Q: The target is a DUF1488 family protein from Burkholderiales, with this sequence: MSDAPYFHDASGTVRFWVGVEGGNHVSASIGREALRYHFRAAEGVDSLETFGRHVPEIEAAVRRRLAQGAMEPVMLREHDMRVAEG

The starting design is an 86-residue minibinder: SKMMILVKLAMKFVKKNRNKFKKMIREHGVDSIEFMKEFRKILDKEIAKLAKKKGLKLTKHEHSYVREDVVMDGVTFLEVELAAEQ

Co-folded model of the target and the binder:
């Protein structure tokens, strides 16, 4: 990771980096609404705190998008957080 | 900072060419490989041009940072514009 995750106020997203093969990182983001709806965050819990509680699941969603051919930056949508039935 | 300057200038370029980029999004979809590949390619050229014009030297990492921020900011802007047309 080149930088710590941060909340980008103007866009309402948490921006972060995900480690991938070869020691590289992929830039990504997840919106406030995706965090609230999917993780059912309590009112008033900030987006960066919600993000920090769910890093593995959020990173898994980024990796699923990459496996599907998505290009950096991976901008996660609420539907990207849903795990398809196996 | 030099990266913030280039993000702002590149965003001016995105806004100036908004109709072209909105057409690409309508045709391919914003999350498509087709749109992302072309959008990133256009931004890579513009960022390099702006850096040269301003006498700013970017490492590979700094260039990528600027590009990823402009992609995220640009897509956010373009989606708001497309939503307003609905």
């Amino acid at each position: 990771m080149s930088d710590a995750p941060y909340f980008h106020d103007a866009s309402g997203t948490v921006r972060f980096w995900v480690g991938v093969e070869g020691g590289n990182h992929v830039s990504a983001s997840i919106g406030r609404e995706a965090l609230r709806y999917h993780f059912r965050a309590a009112e008033g819990v900030d987006s960066l705190e919600t993000f920090g509680r769910h890093v593995p699941e959020i990173e898994a969603a980024v990796r699923r998008r990459l496996a599907q051919g998505a290009m950096e930056p991976v901008m996660l949508r609420e539907h990207d957080m849903r795990v398809a039935e196996g | 900072s030099k990266m913030m300057i280039l993000v702002k200038l590149a965003m001016k370029f995105v806004k100036k060419n908004r109709n072209k980029f909105k057409k690409m999004i309508r045709e391919h979809g914003v999350d498509s490989i087709e749109f992302m590949k072309e959008f990133r390619k256009i931004l890579d050229k513009e960022i390099a041009k702006l850096a040269k014009k301003k006498g700013l030297k970017l490492t590979k990492h700094e260039h990528s940072y600027v590009r990823e921020d402009v992609v995220m900011d640009g897509v956010t802007f373009l989606e708001v514009e497309l939503a307003a047309e609905q």

A: Every structure and every effect on binding here comes from computation, not experiment.

Q: The binder's Asp73, in helix 3, forms a salt bridge with the target's Arg15. Is the D73Y mutant a better binder than the starting design?

A: No, it is predicted to be a far poorer one, and no reliable binding pose emerges. Tyrosine is bulky and uncharged, so it probably cannot replace the carboxylate that pairs with the arginine.

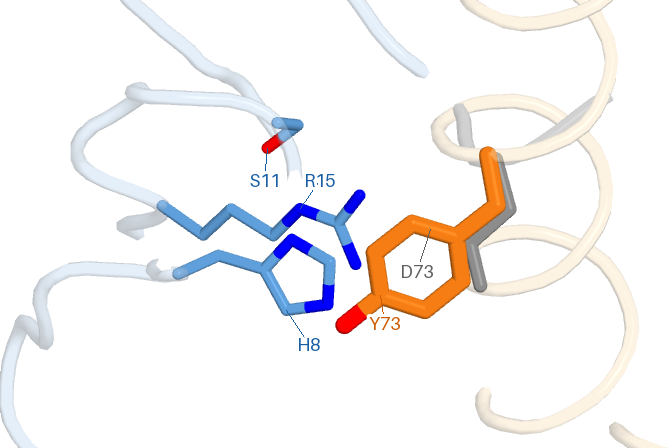
D73Y overlaid on the earlier pose, with the old side chain gray, the new one orange, and target residues His8, Ser11 and Arg15 blue. These views use one predicted model apiece and draw its polar contacts as dashes; the text follows the consensus of the predictions, so the two can differ.

Q: Next to that aspartate, the binder's Met72 rests against the target's Arg15, Pro73 and Met75. Is M72Q/D73E a gain or a loss for binding?

A: Seemingly a large loss, with no dependable complex predicted. Glutamine brings a polar group to a mostly hydrophobic patch, while glutamate keeps the charge but extends it farther. Either change could be responsible.

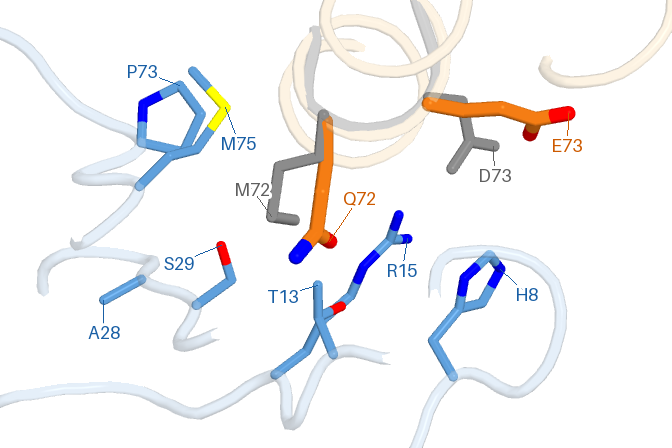
M72Q/D73E overlaid on the earlier pose, near target residues Arg15, Pro73 and Met75.

Q: Farther along helix 3, the binder's Glu79 makes a salt bridge with the target's Arg77. What would you expect E79Q to do to binding strength?

A: Probably weaken it greatly. The mutant has no convincing modelled position on the target. Glutamine is nearly the same size as glutamate, which suggests that the negative charge is what matters.

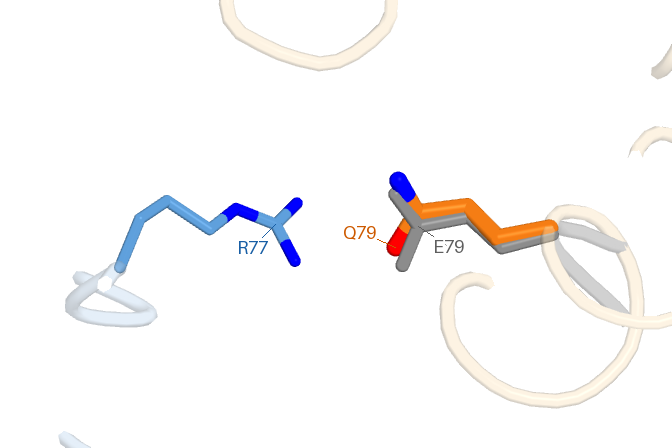
E79Q overlaid on the earlier pose, beside the target's Arg77.

Q: In helix 2, the binder's Arg40 lies against the target's Met71 and hydrogen-bonds to the backbone of its Glu72. Should I expect R40M to boost binding?

A: No, expect a steep decline. The predicted placement becomes uncertain. Methionine offers a long chain for packing but cannot donate a hydrogen bond, so the link to the target's loop is probably lost.

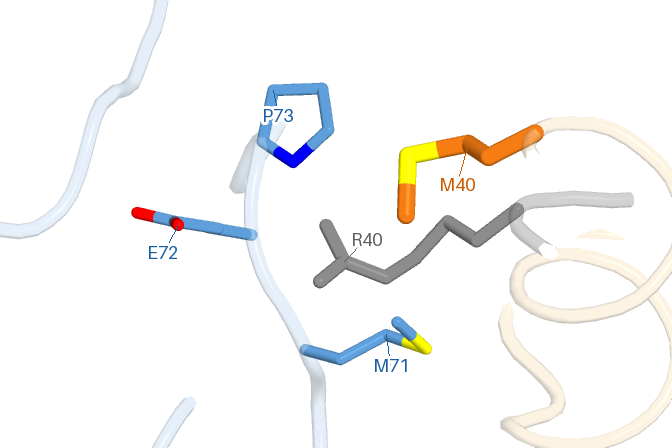
R40M with target residues Met71, Glu72 and Pro73.

Q: The binder's loop residue Asp31 pairs with the target's Arg65 and Arg77. Does D31E/D73Y, which also replaces the partner of the target's Arg15, show enhanced affinity over the parent sequence?

A: No, predicted affinity is greatly diminished, and there is no trustworthy pose. D73Y does similar damage alone, so this says little about the longer acid at position 31.

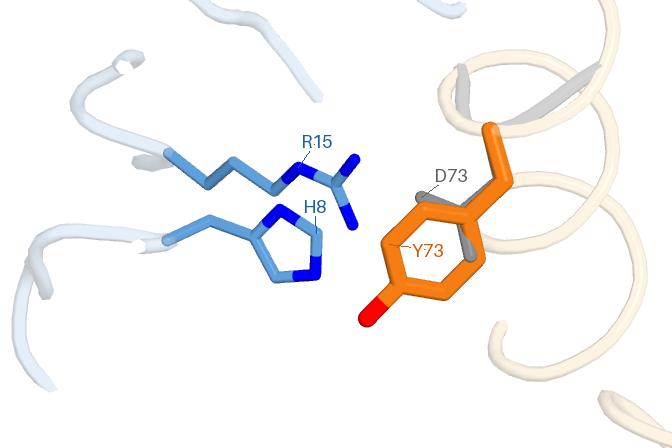
The D73Y change of D31E/D73Y overlaid on the earlier pose, with target residues His8 and Arg15.

Q: Back at the binder methionine that touches the target's Arg15, Pro73 and Met75, is M72Y likely to harm binding?

A: Yes, it is predicted to be very harmful, leaving no well-defined complex. A flexible methionine can mould itself around those side chains, whereas a rigid aromatic ring may not fit.

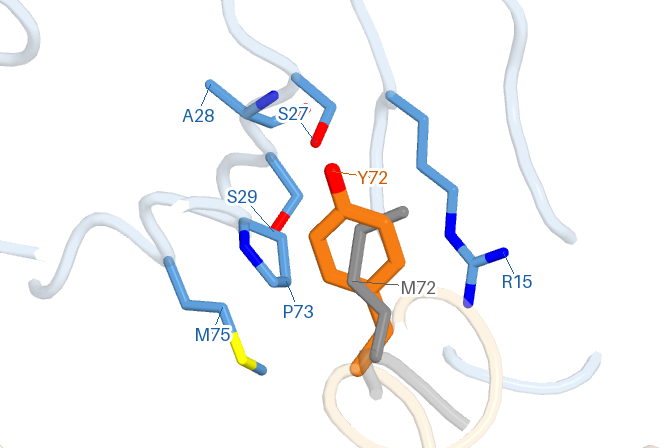
M72Y among target residues Arg15, Ser27, Pro73 and Met75.

Q: E79V replaces the binder glutamate that pairs with the target's Arg77. Is this mutant a better binder than the parent sequence?

A: No, it is computed to be much poorer, and its docking is unresolved. Valine is short and uncharged, so the missing salt bridge is a likely cause, as with glutamine.

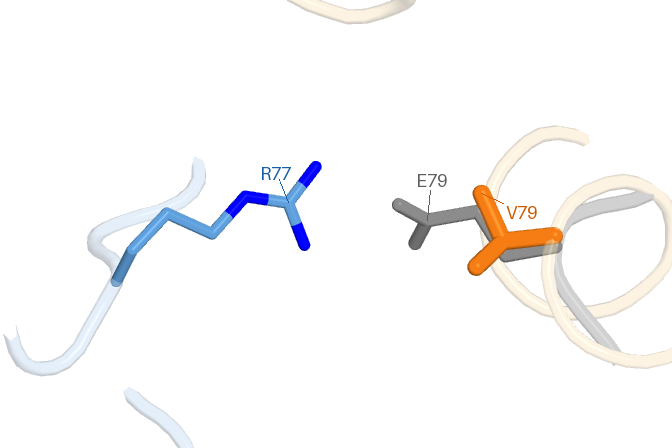
E79V overlaid on the earlier pose, next to the target's Arg77.

Q: The binder's Asp69, in helix 3, also forms a salt bridge with the target's Arg15, while its Arg40 holds the target's Met71 and Glu72. Is R40Q/D69V a gain or a loss?

A: A loss, by the prediction. The binder's Gln40 keeps both the packing and the backbone hydrogen bond, but Val69 only grazes the target's Arg15. Elsewhere, binder Met36 loses contact with target Met75, and binder Glu68 with target Ser27. The interface may have shifted, though neither change can be singled out.

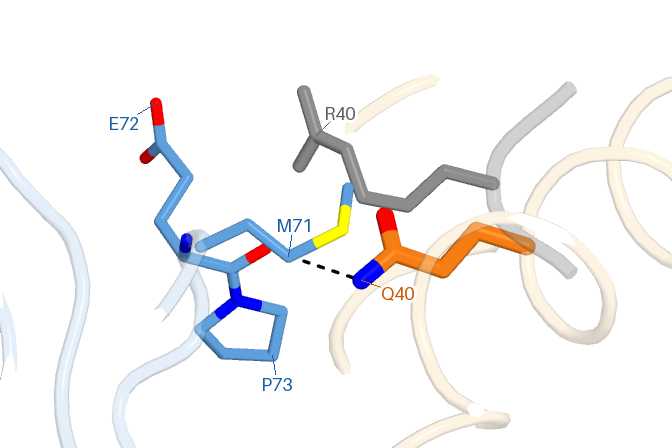
The R40Q change of R40Q/D69V, with target residues Met71, Glu72 and Pro73.

Q: What would you expect from E79I, which puts isoleucine in place of the binder's acid facing the target's Arg77?

A: Probably much weaker binding, with no credible pose predicted. Glutamine, valine and isoleucine all fare badly here, so neither a neutral polar group nor a branched hydrophobic one seems able to stand in for the charge.

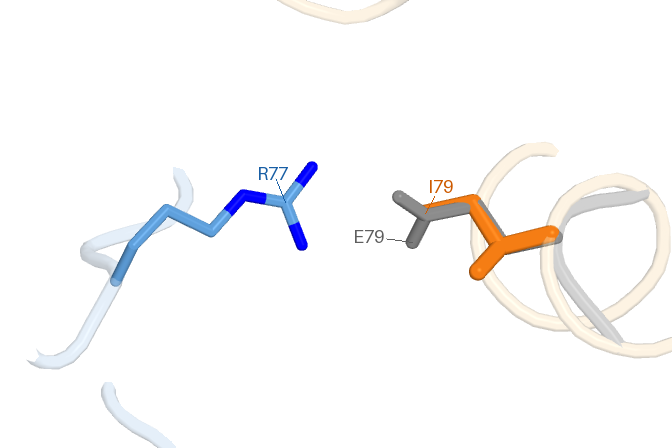
E79I overlaid on the earlier pose, facing the target's Arg77.

Q: The binder's Thr76, in helix 3, only brushes the target's Ser11. Should I expect T76H to boost binding?

A: Yes, a large boost is predicted. The binder's His76 sits against the target's Ser11 and hydrogen-bonds to the backbone of its Ala10. The longer side chain, with its polar ring, apparently spans a gap that threonine cannot. This mutant becomes the parent sequence.

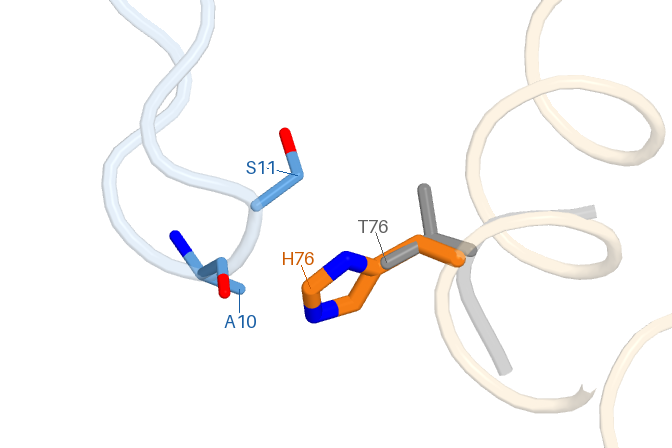
T76H with target residues Ala10 and Ser11.

Q: In this parent, binder Asp31 pairs with target Arg77, and binder Arg40 still holds target Met71 and the Glu72 backbone. Does D31Y/R40Y show enhanced affinity?

A: No, computed affinity is sharply diminished, and the binder cannot be placed with confidence. Two bulky rings replace two charged side chains, plausibly disrupting both attachment points, but their separate effects are unknown.

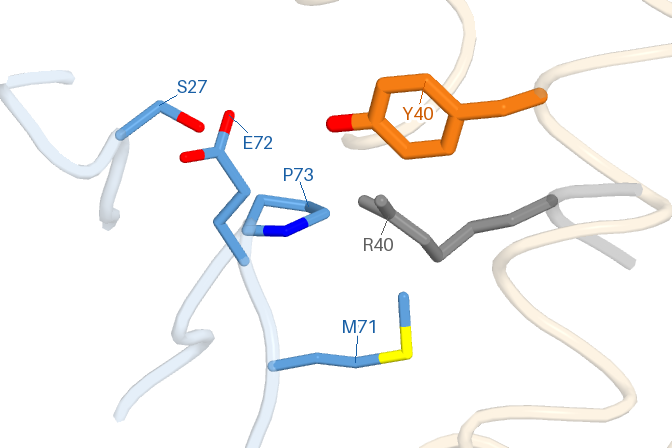
The R40Y change of D31Y/R40Y, with target residues Ser27, Met71, Glu72 and Pro73.

Q: Is D69T, at the binder's Asp69 with its salt bridge to the target's Arg15, likely to harm binding?

A: No, it is predicted to be beneficial, and it joins T76H in the parent sequence. The new threonine hardly reaches the arginine, so the contacts do not explain the gain. Perhaps the binder's Asp73 is partner enough for that charge. It also suggests that losing this salt bridge does not by itself explain R40Q/D69V.

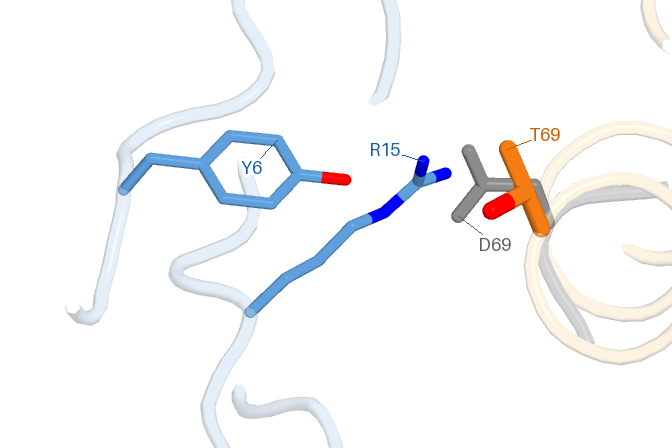
D69T with target residues Tyr6 and Arg15.

Q: The binder's Glu68, in helix 3, touches the target's Ser27, Glu72 and Pro73, putting two negative charges close together. Is the E68K mutant a better binder than the parent sequence?

A: No, it is predicted to be poorer. Yet the lysine forms a salt bridge with the target's Glu72, hydrogen-bonds to its Ser27, and lies against its Trp17, Ser27 and Pro73. These attractive-looking contacts leave the decline unexplained.

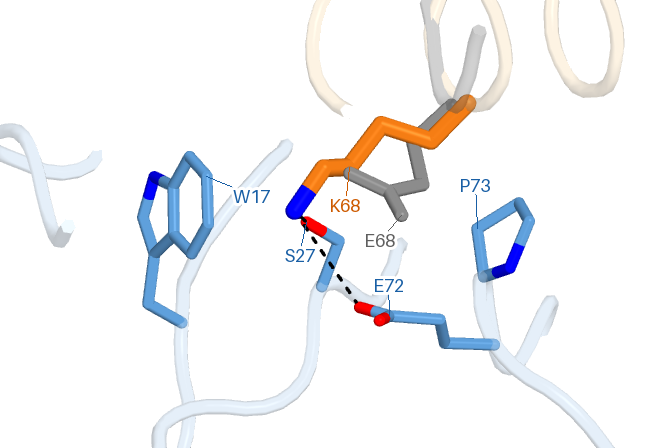
E68K with target residues Trp17, Ser27, Glu72 and Pro73.

Q: In helix 2, the binder's Ile33 leans on the target's Gly69. Is I33L a gain or a loss?

A: Seemingly neither; the prediction is a wash. Leucine makes only glancing contact with the target's Gly69, Ala70 and Met71, suggesting that the exact branching matters little here. The parent keeps isoleucine.

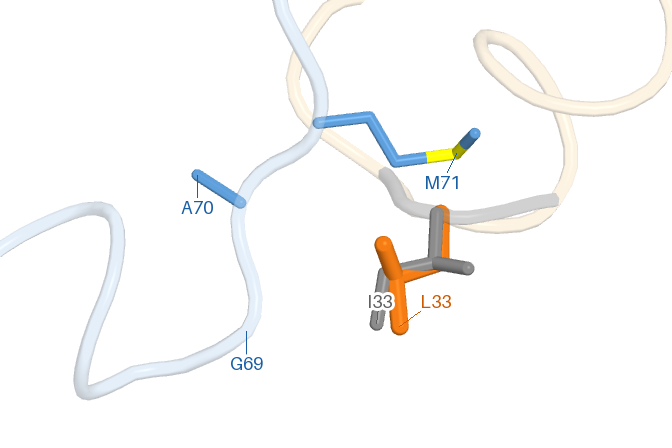
I33L with target residues Gly69, Ala70 and Met71.

Q: The binder's Tyr65, in helix 3, rests on the target's Met1 and Trp17, and its Glu68 remains near the target's Glu72. What would you expect Y65R/E68N to do to binding?

A: Strengthen it, according to the prediction, and both changes are carried forward. The binder's Arg65 keeps the tyrosine's packing partners. Its Asn68 still touches the target's Ser27, Glu72 and Pro73, and adds a hydrogen bond to that glutamate. Trading repulsion for a hydrogen bond is a plausible reason, but neither change is seen alone.

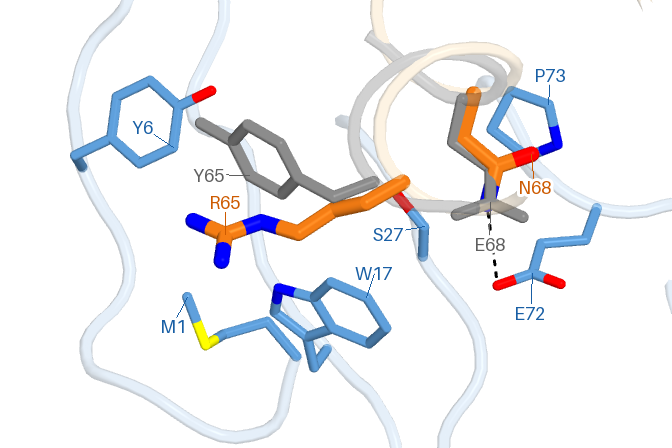
Y65R/E68N with target residues Met1, Trp17, Ser27, Glu72 and Pro73.

Q: In helix 3, the binder's His61 skims the target's Met1, and its Val71 sits against the target's Pro73 and Met75. Should I expect H61R/V71I to boost binding?

A: No, expect essentially no change. The arginine settles against the target's Met1, while the isoleucine keeps the proline contact but loses the target's Met75. The effects may cancel, or both may be small. Neither change is kept.

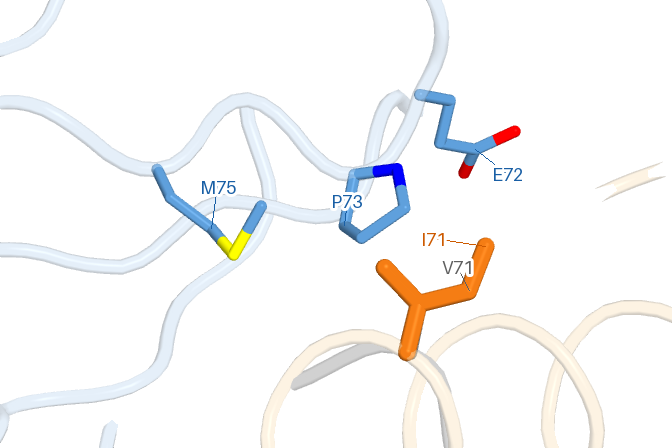
The V71I change of H61R/V71I, with target residues Glu72, Pro73 and Met75.

Q: The binder's Asn68 hydrogen-bonds to the target's Glu72 and also touches its Ser27 and Pro73. Does N68L show enhanced affinity over the parent sequence?

A: No, modelled affinity is diminished. Leucine still meets the target's Glu72 and Pro73 but loses the hydrogen bond and the serine contact, although binder Met36 gains contact with target Met71. This partly polar site seems to suit a small amide better than a hydrocarbon.

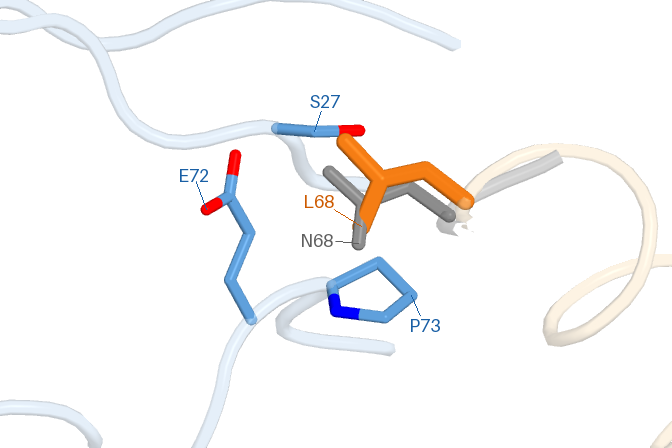
N68L with target residues Ser27, Glu72 and Pro73.

Q: The binder's loop residue Val30 has only a faint contact with the target's Arg77. Is V30N likely to harm binding?

A: No, it is predicted to be neutral. Asparagine makes no lasting contact with the target, and valine probably contributes little to begin with. The parent sequence stays as it is.

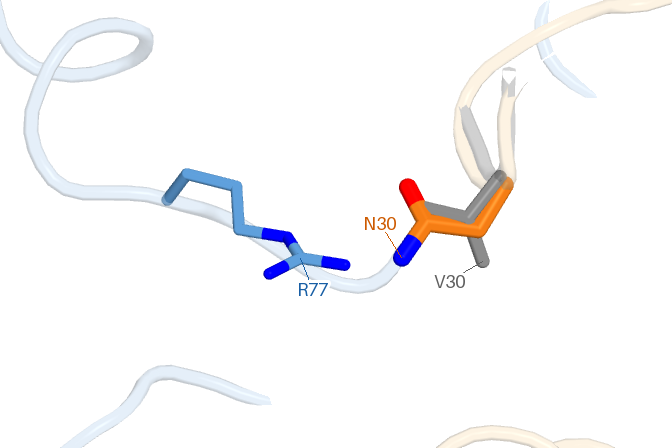
V30N with the target's Arg77.

Q: Which design ranks best overall?

A: The one carrying Y65R/E68N/D69T/T76H. It is predicted to bind far better than the starting design, with a confidently modelled interface. Its sequence is: SKMMILVKLAMKFVKKNRNKFKKMIREHGVDSIEFMKEFRKILDKEIAKLAKKKGLKLTKHEHSRVRNTVVMDGVHFLEVELAAEQ

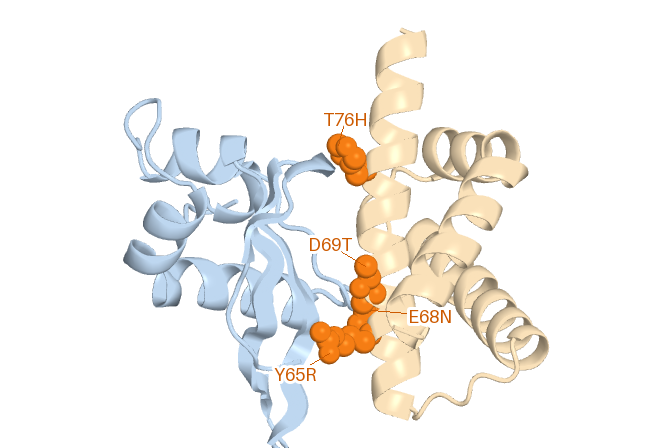
The whole final complex, with the target pale blue, the binder pale orange, and side chains that differ from the start as orange spheres.

Q: What does this target want from a binder?

A: The predictions favor acids at binder positions 73 and 79, facing the target's Arg15 and Arg77, with binder Asp31 also pairing with the latter. Between those arginines, the target's Pro73 and Met75 take hydrophobic packing from the binder's Val71, flexible Met72 and Val75. From helix 2, binder Ile33, Lys37 and Arg40 cover target Met71, and binder Met36 meets target Met75.

They also favor well-placed hydrogen bonds: binder Arg40 to the backbone of target Glu72, and binder His76 to the backbone of target Ala10. Threonine is preferred to aspartate at binder position 69, and the small, neutral Asn68 does well in combination with binder Arg65.

They argue against removing the charge at binder position 79, placing tyrosine at 72 or 73, using methionine at 40, or putting lysine or leucine at 68. The changes at 30 and 33, and the pair at 61 and 71, make little difference. A salt bridge is not automatically an advantage: predicted binding improves when D69T gives one up and declines when E68K adds one.